The target is a Tfx family DNA-binding protein from Methanocella.

Target sequence: MRADEKDMLLTSKQIEVLRMKKKGMTQAEIARQLKTTRGNICIIESTALKNVEKARNTLKFFKAMEAPVWITVAPGTDLYDVPPLVYKEADRKKIKIALDSAMIVVKLKTEAQDRIQHRVTVGEIDVSVDEQGNVNIR

Starting nanobody, numbered sequentially rather than by an antibody scheme: QWQLVESGGGLVQAGGSLRLSCTASGFTFSDHPLGWYRQTAGNEREWVAFISRIGIPVYADSVKGRFTISRDNAKNTVYLQMNSLKPEDTAVYYCAAQSVRTGEMSWGQGTPVTVSS

Predicted complex (target, then binder):
Amino acid sequence: MRADEKDMLLTSKQIEVLRMKKKGMTQAEIARQLKTTRGNICIIESTALKNVEKARNTLKFFKAMEAPVWITVAPGTDLYDVPPLVYKEADRKKIKIALDSAMIVVKLKTEAQDRIQHRVTVGEIDVSVDEQGNVNIR
Amino acid sequence: QWQLVESGGGLVQAGGSLRLSCTASGFTFSDHPLGWYRQTAGNEREWVAFISRIGIPVYADSVKGRFTISRDNAKNTVYLQMNSLKPEDTAVYYCAAQSVRTGEMSWGQGTPVTVSS
Repeated sequence: MRADEKDMLLTSKQIEVLRMKKKGMTQAEIARQLKTTRGNICIIESTALKNVEKARNTLKFFKAMEAPVWITVAPGTDLYDVPPLVYKEADRKKIKIALDSAMIVVKLKTEAQDRIQHRVTVGEIDVSVDEQGNVNIR
Repeated sequence: QWQLVESGGGLVQAGGSLRLSCTASGFTFSDHPLGWYRQTAGNEREWVAFISRIGIPVYADSVKGRFTISRDNAKNTVYLQMNSLKPEDTAVYYCAAQSVRTGEMSWGQGTPVTVSS
């Protein structure tokens, strides 16, 4: 285990396996080096990646909670009505958004596609803007 | 000031039907999505059905196929036809409108719906 690693969500074993994968080792090669089965390495890797995804989602939620701009877009909303709403709230908070209106619509279509049919939302979408003007879709 | 007034709630047996109405005033009705939320004791409000400003209906998974939303822009009214009602549909139903200009939600007073088994 490398020095400097502490207070990680991942275990030391999980980190070790991920480093070996990054170096191009197969699960079989890792299993031989760590004196275990290929199946055990598969479980360690899968669990590690699941923990990474949980951590990613936790950070996304926490950043959204801290965002000075937070808008919940109701179902049945036309997508092209969303950018003016976001700009108005950002202006009220004196935050300059880096994206133009077209790029906000593209971001909605790509990041919330499961809640969009054609031009209309089919579920609630949270739009937040951080202090740096970055738009986040949840 | 935006006003939303619900009617049509009540007590109904499981398998029965109710039709909710919501009449709006104080804004240009045709510019905004409108719909319904519901709330049970101890829980957050959850959306049920909305209809876009151009008349496209959207439904929560729990009510698809049983509920139908529609709007009549000439009467400033949105309707929720609730069929095949289940005890789990028991809630206070709130008419809601979201301003496409401010993002603010406007709420009616709520109309209770009780579905007995």

All structures and effects on binding here are computed from a model of the interface, and none is measured.

The first variant makes three swaps in the starting binder: I56F in CDR2, and V100E and T102I in CDR3. V100 rests against target D81, while I56 grazes target V120 and T102 grazes target L85 and K88. Should the binder carry all three, its affinity is predicted to fall sharply. No reliable bound arrangement emerges. A glutamate beside D81 could cause charge repulsion, but the three effects cannot be separated. The starting design remains the current lead.

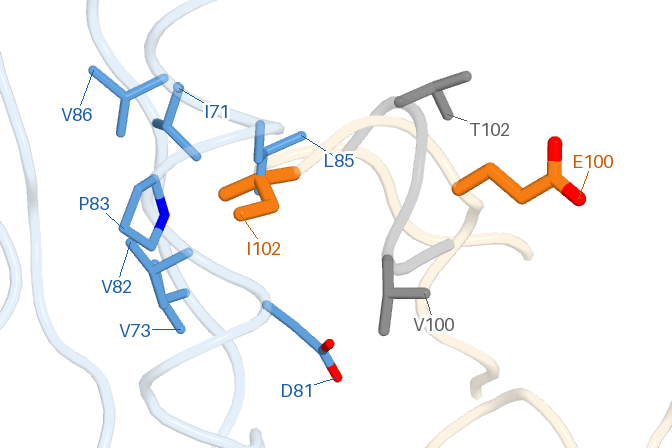
Binder swaps T102I and V100E overlaid on the earlier pose, with old side chains in gray, new ones in orange and target residues, including I71, D81 and L85, in blue. Throughout, dashed lines are the polar contacts of just the one model drawn; the text counts only contacts that most of the models share.

Q98L replaces a CDR3 glutamine that lies against target A74 and hydrogen-bonds to the backbone of target T72 and A74. Where this swap is made, predicted affinity drops steeply, and the model cannot place the binder with confidence. Leucine is similar in size but has no polar group, which suggests that a side-chain hydrogen bond matters here.

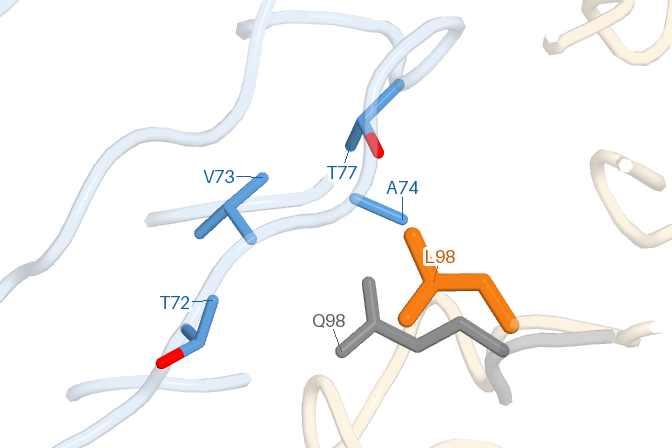
Binder Q98L overlaid on the earlier pose, beside target T72, V73, A74 and T77.

Consider V100N, which changes only the binder valine lying against target D81. It is expected to worsen binding greatly, and it yields no dependable pose. Although asparagine could in principle hydrogen-bond to an aspartate, the site seems to prefer valine's compact, nonpolar shape.

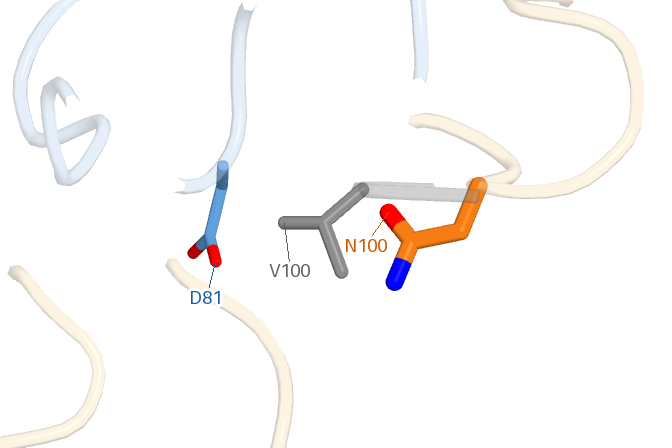
Binder V100N overlaid on the earlier pose, next to target D81.

G103I adds a side chain to a CDR3 glycine that only brushes target L85. The swap compromises predicted affinity and leaves the binder's placement uncertain. A branched side chain may crowd this spot or restrict a backbone shape that glycine allows.

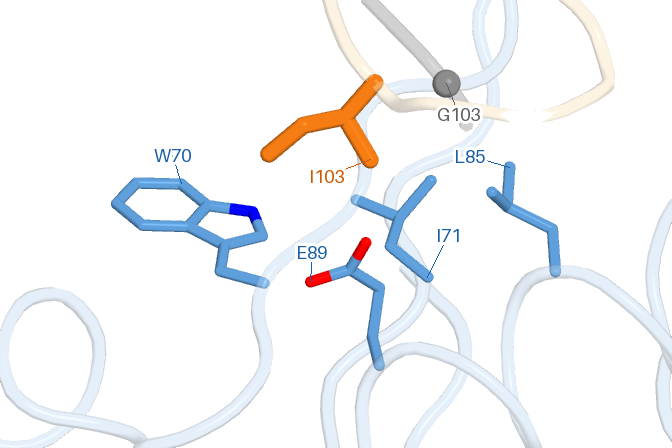
Binder G103I with target W70, I71, L85 and E89.

The next variant combines R53S, V100A and R101N. Binder R53, in CDR2, forms salt bridges with target D78 and D81, though it also sits near the like-charged target R119. V100 leans on target D81, and R101 skims target L85 and K88. The computed result for binding is a large loss relative to the current lead, with no trustworthy pose. Losing the salt bridges is a plausible cause, but the other swaps may contribute.

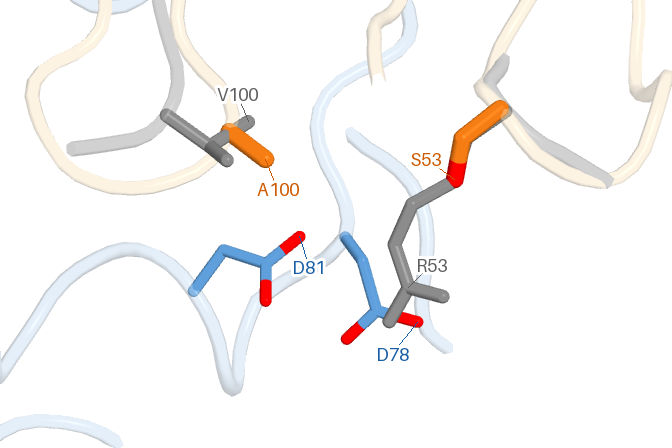
Binder R53S and V100A overlaid on the earlier pose, with target D78 and D81.

I54S, I56Y and V100P come together. Binder I54 has no consistent partner, I56 lightly touches target V120, and V100 meets target D81. Carrying these swaps, the binder is predicted to bind far worse than the current lead. The model finds no convincing complex. Proline could distort CDR3 and tyrosine could crowd CDR2, though neither is tested alone.

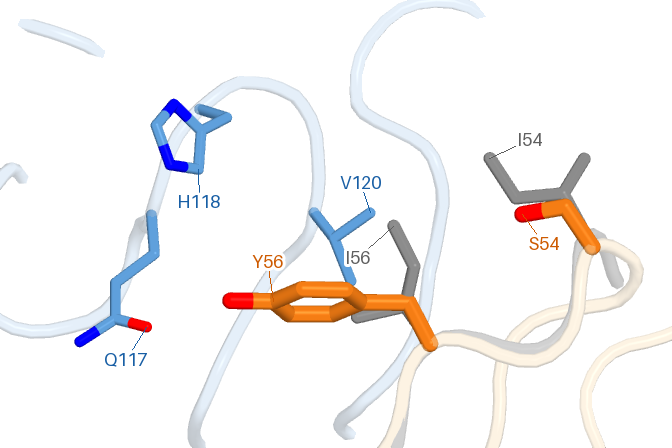
Binder I56Y and I54S overlaid on the earlier pose, near target Q117, H118 and V120.

I56E puts a negative charge where the binder's isoleucine just reaches target V120. Should the binder carry it, its modelled affinity will fall. The new contacts cannot be read reliably. A carboxylate is probably a poor neighbor for valine, since it would give up some water without gaining a polar partner there.

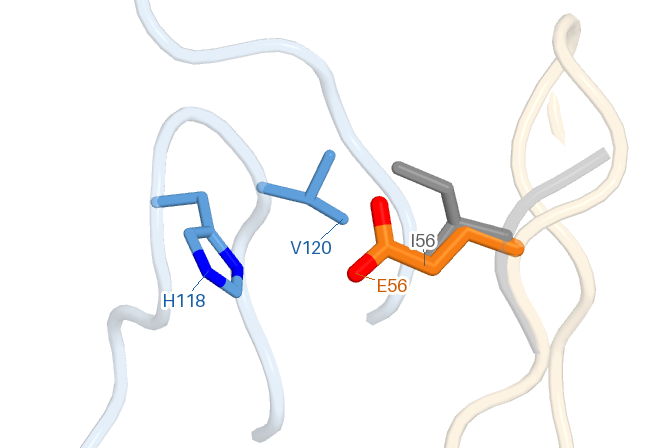
Binder I56E beside target H118 and V120.

V58Y enlarges a CDR2 valine seated against target P75 and V122. Where this swap is made, computed affinity falls a long way, and no clear docking remains. The likely reason is that an aromatic ring does not fit the space the valine occupies.

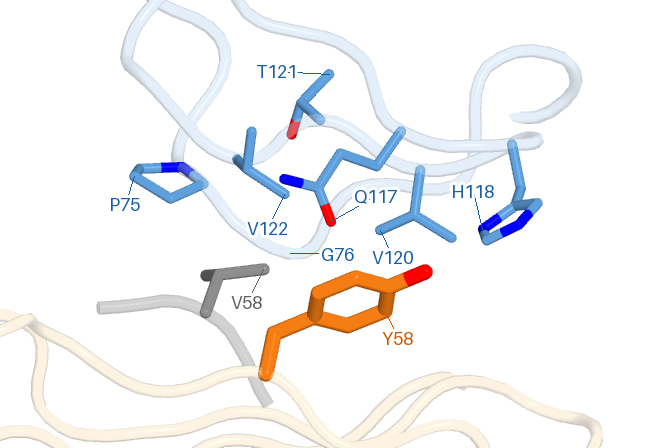
Binder V58Y among target residues including P75, Q117, V120 and V122.

Consider R53V, I56M and R101W, which replace the binder arginine paired with target D78 and D81, the isoleucine near target V120, and the arginine at the edge of target L85 and K88. Together they are predicted to worsen binding severely, leaving the pose unresolved. Valine cannot keep the salt bridges, which may explain part of the loss, but no single swap can be blamed.

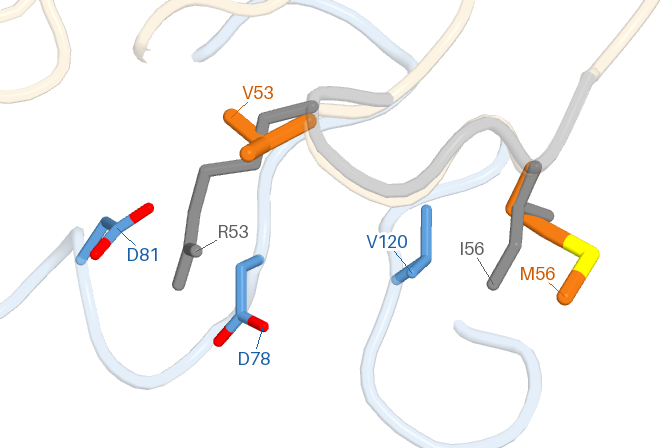
Binder R53V and I56M overlaid on the earlier pose, with target D78, D81 and V120.

I56W places the largest side chain at the binder's glancing contact with target V120. The swap heavily compromises predicted affinity and gives no credible pose. Taken with I56E, this suggests that the position suits a moderately sized aliphatic residue, and that a light contact need not mean spare room.

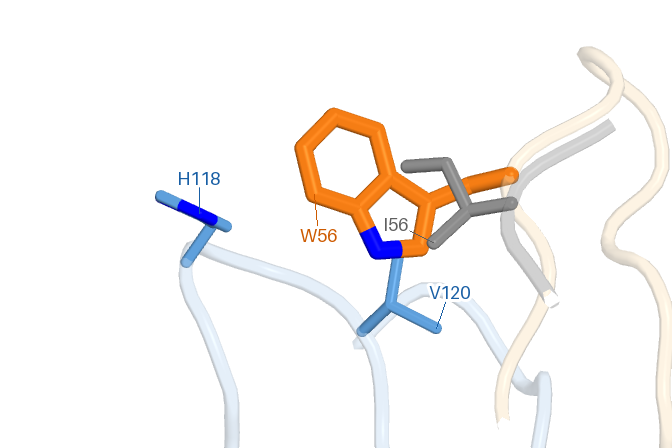
Binder I56W beside target H118 and V120.

R101S shortens the CDR3 arginine that skims target L85 and K88. For binding, the computed result is parity with the current lead. Serine keeps the same faint contacts, so arginine's length and charge appear to add little in this pose. The swap is not carried forward.

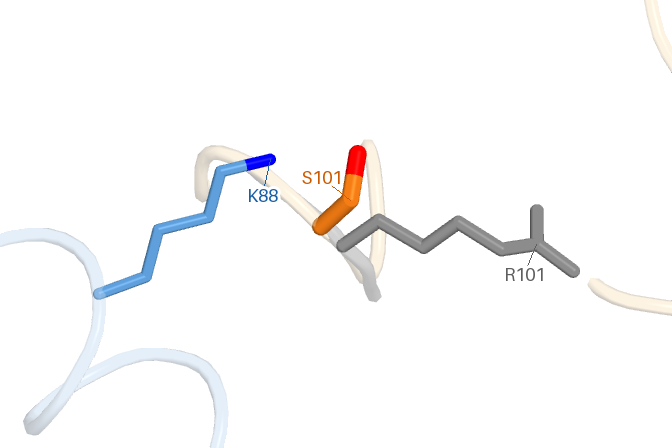
Binder R101S next to target K88.

R53F changes only the binder arginine that bridges to target D78 and D81. Carrying it, the binder is expected to bind far worse than the current lead, and its position on the target becomes uncertain. Phenylalanine offers bulk without charge, so this single swap supports the inference that pairing with the acidic patch matters.

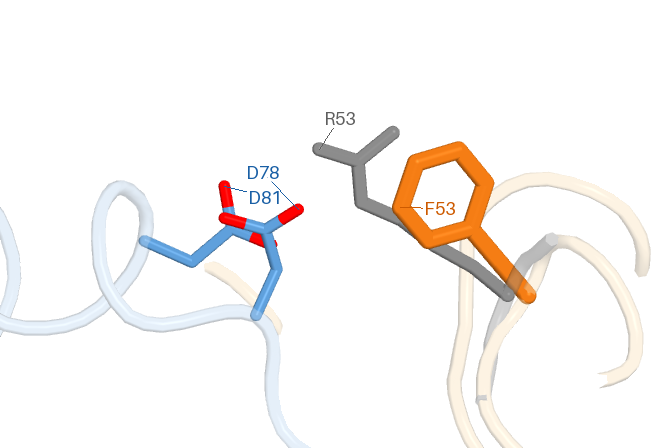
Binder R53F overlaid on the earlier pose, facing target D78 and D81.

P33L, S52L and T102Y alter one residue in each CDR. Binder P33 brushes target P75, G76 and T77, S52 sits against target G76 and V120, and T102 grazes target L85 and K88. Should the binder carry this set, its predicted affinity will fall sharply. No firm pose is available to show why. All three swaps add bulk, and crowding around the target's G76 loop is one possibility.

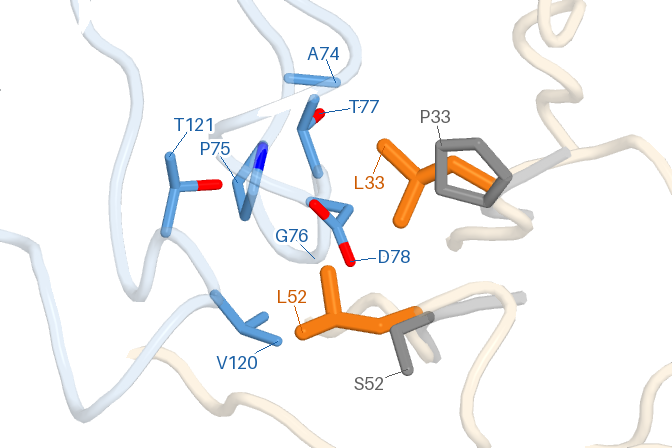
Binder S52L and P33L overlaid on the earlier pose, near target P75, G76, T77 and V120.

M105R changes a CDR3 methionine with no lasting contact on the target. Where this swap is made, predicted affinity climbs. R105 forms a salt bridge with target E124, and the pose shifts. Binder P33 now meets target G76, and binder F50 gains target G76 and V122. In the framework, Y37 loses its hydrogen bond to target E124, and W47 loses contact with target P75 and G123. The new charge pair and loop contacts seem to outweigh those losses, and this variant becomes the current lead.

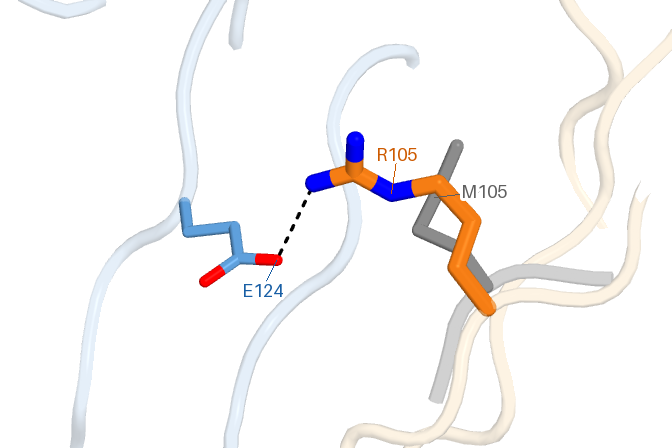
Binder M105R and target E124, with the earlier binder overlaid on the variant's pose.

V58I adds one carbon to a binder valine that now rests on target V120 and V122. Consider this conservative swap: it is predicted to worsen binding greatly. The model no longer settles on a complex. Since tyrosine also fares badly here, the likeliest reading is a snug fit with little room beyond valine.

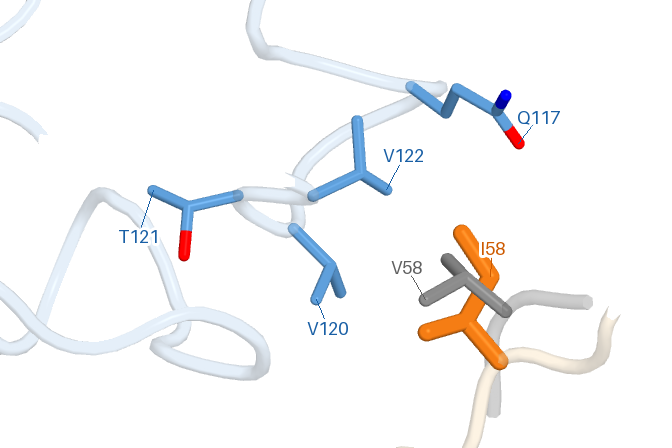
Binder V58I with target Q117, V120, T121 and V122.

R53Q, Y59M and V100L are made together. In the current lead, R53 pairs with target D81 and Y59 just reaches target Q117. V100 lies against target I71 and L85 and shares a backbone-to-backbone hydrogen bond with target T72. These swaps badly compromise modelled affinity and leave no reliable pose. The loss agrees with earlier changes at binder positions 53 and 100, though each swap's share is unknown.

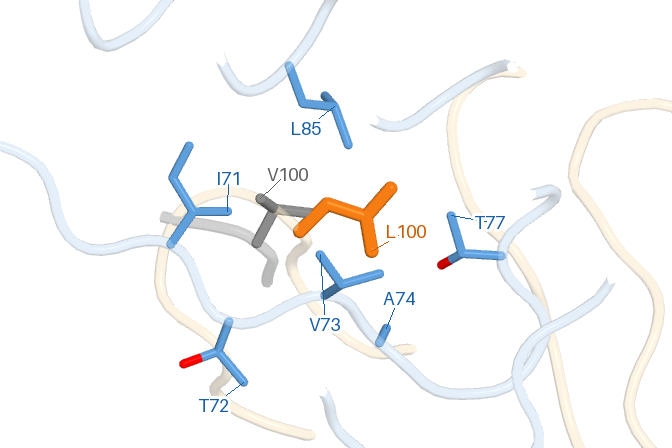
Binder V100L overlaid on the earlier pose, near target I71, T72, V73 and L85.

R101I replaces a binder arginine that, in the shifted pose, forms a salt bridge with target E89 but also lies close to the positive target R92. The predicted result for binding is a gain over the current lead. I101 nestles against E89, so relief from repulsion, along with this packing, may more than repay the lost salt bridge. The neutral R101S result comes from the earlier pose, which lacks both charge interactions. The current lead now carries M105R and R101I.

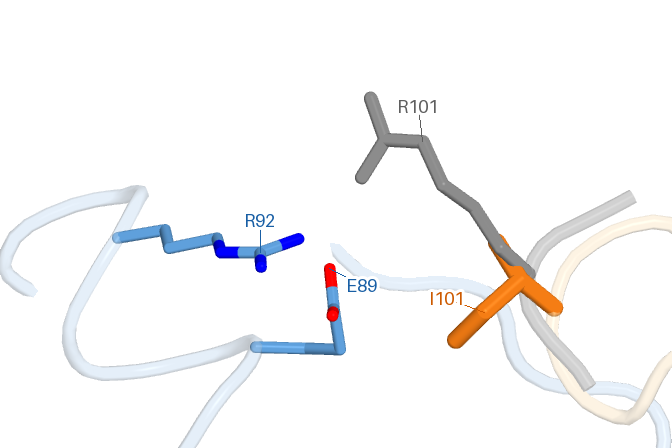
Binder R101I with target E89 and R92.

P33V, F50A and Q98W are made together. Binder P33 touches target G76, and F50 covers target P75, G76 and V122. Q98 lies against target A74 and E124 and hydrogen-bonds to the latter. Carrying these swaps, the binder is predicted to bind better than the current lead, and all three are kept.

The pose shifts again. W98 hydrogen-bonds to the backbone of target T72 and spreads over target V73, A74, T77 and L85. V33 meets target G76 and T77, while A50 only grazes target P75 and G76. Elsewhere, binder W47 regains target P75, V100 returns to target D81, and I101 gains a backbone hydrogen bond to target K88. In exchange, I56 leaves target R119, V100 loses its bond to target T72, and I101 leaves target E89. Unlike leucine, tryptophan offers both a broad nonpolar face and a hydrogen-bond donor, and the smaller A50 may let the binder settle around it. No variant isolates these swaps, so the gain belongs to the set.

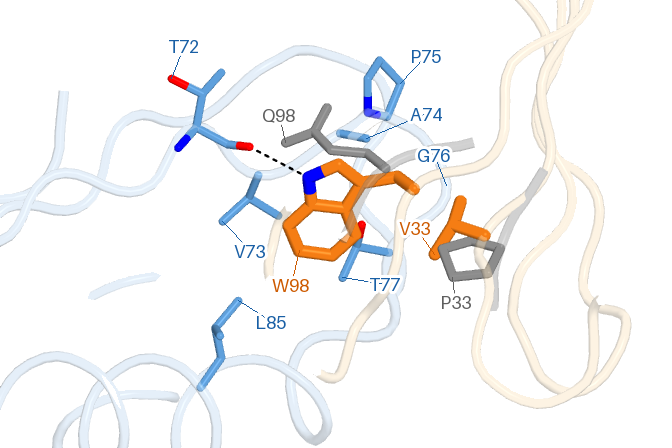
Binder Q98W and P33V with target T72 through T77 and L85, the earlier binder overlaid on the variant's pose.

The best design overall carries P33V, F50A, Q98W, R101I and M105R. Its interface is modelled with confidence, and it is predicted to bind far better than the start.

Final sequence: QWQLVESGGGLVQAGGSLRLSCTASGFTFSDHVLGWYRQTAGNEREWVAAISRIGIPVYADSVKGRFTISRDNAKNTVYLQMNSLKPEDTAVYYCAAWSVITGERSWGQGTPVTVSS

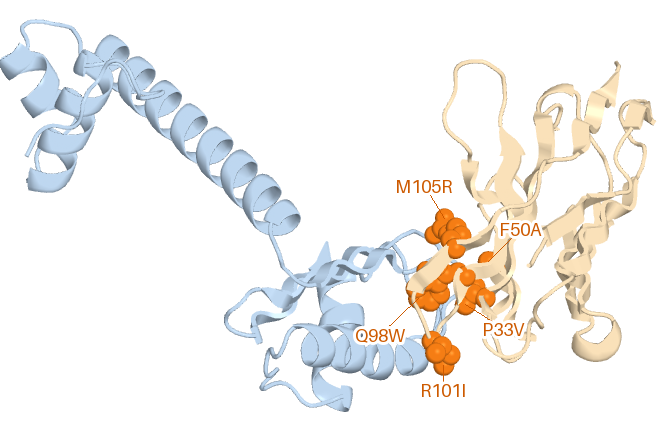
The whole final complex, with the target in pale blue, the binder in pale orange and side chains that differ from the start as orange spheres.

For this target, the predictions favor a largely nonpolar interface supported by two salt bridges, from binder R53 to target D81 and from binder R105 to target E124. At binder position 98 they favor a side chain that can donate a hydrogen bond, with tryptophan, accompanied by V33 and A50, covering the target's strand and loop from T72 to T77. Binder W47, I56 and V58 supply the packing against target P75, V120 and V122. In CDR3, compact valine suits position 100, and uncharged isoleucine does better than arginine at 101 once R105 is present.

The predictions argue against removing the binder's positive charge at 53, putting an acid or a large ring at 56, and enlarging 58 by even one carbon. They also disfavor leucine at 98, which cannot hydrogen-bond through its side chain, polar asparagine at 100, and bulky isoleucine in place of G103.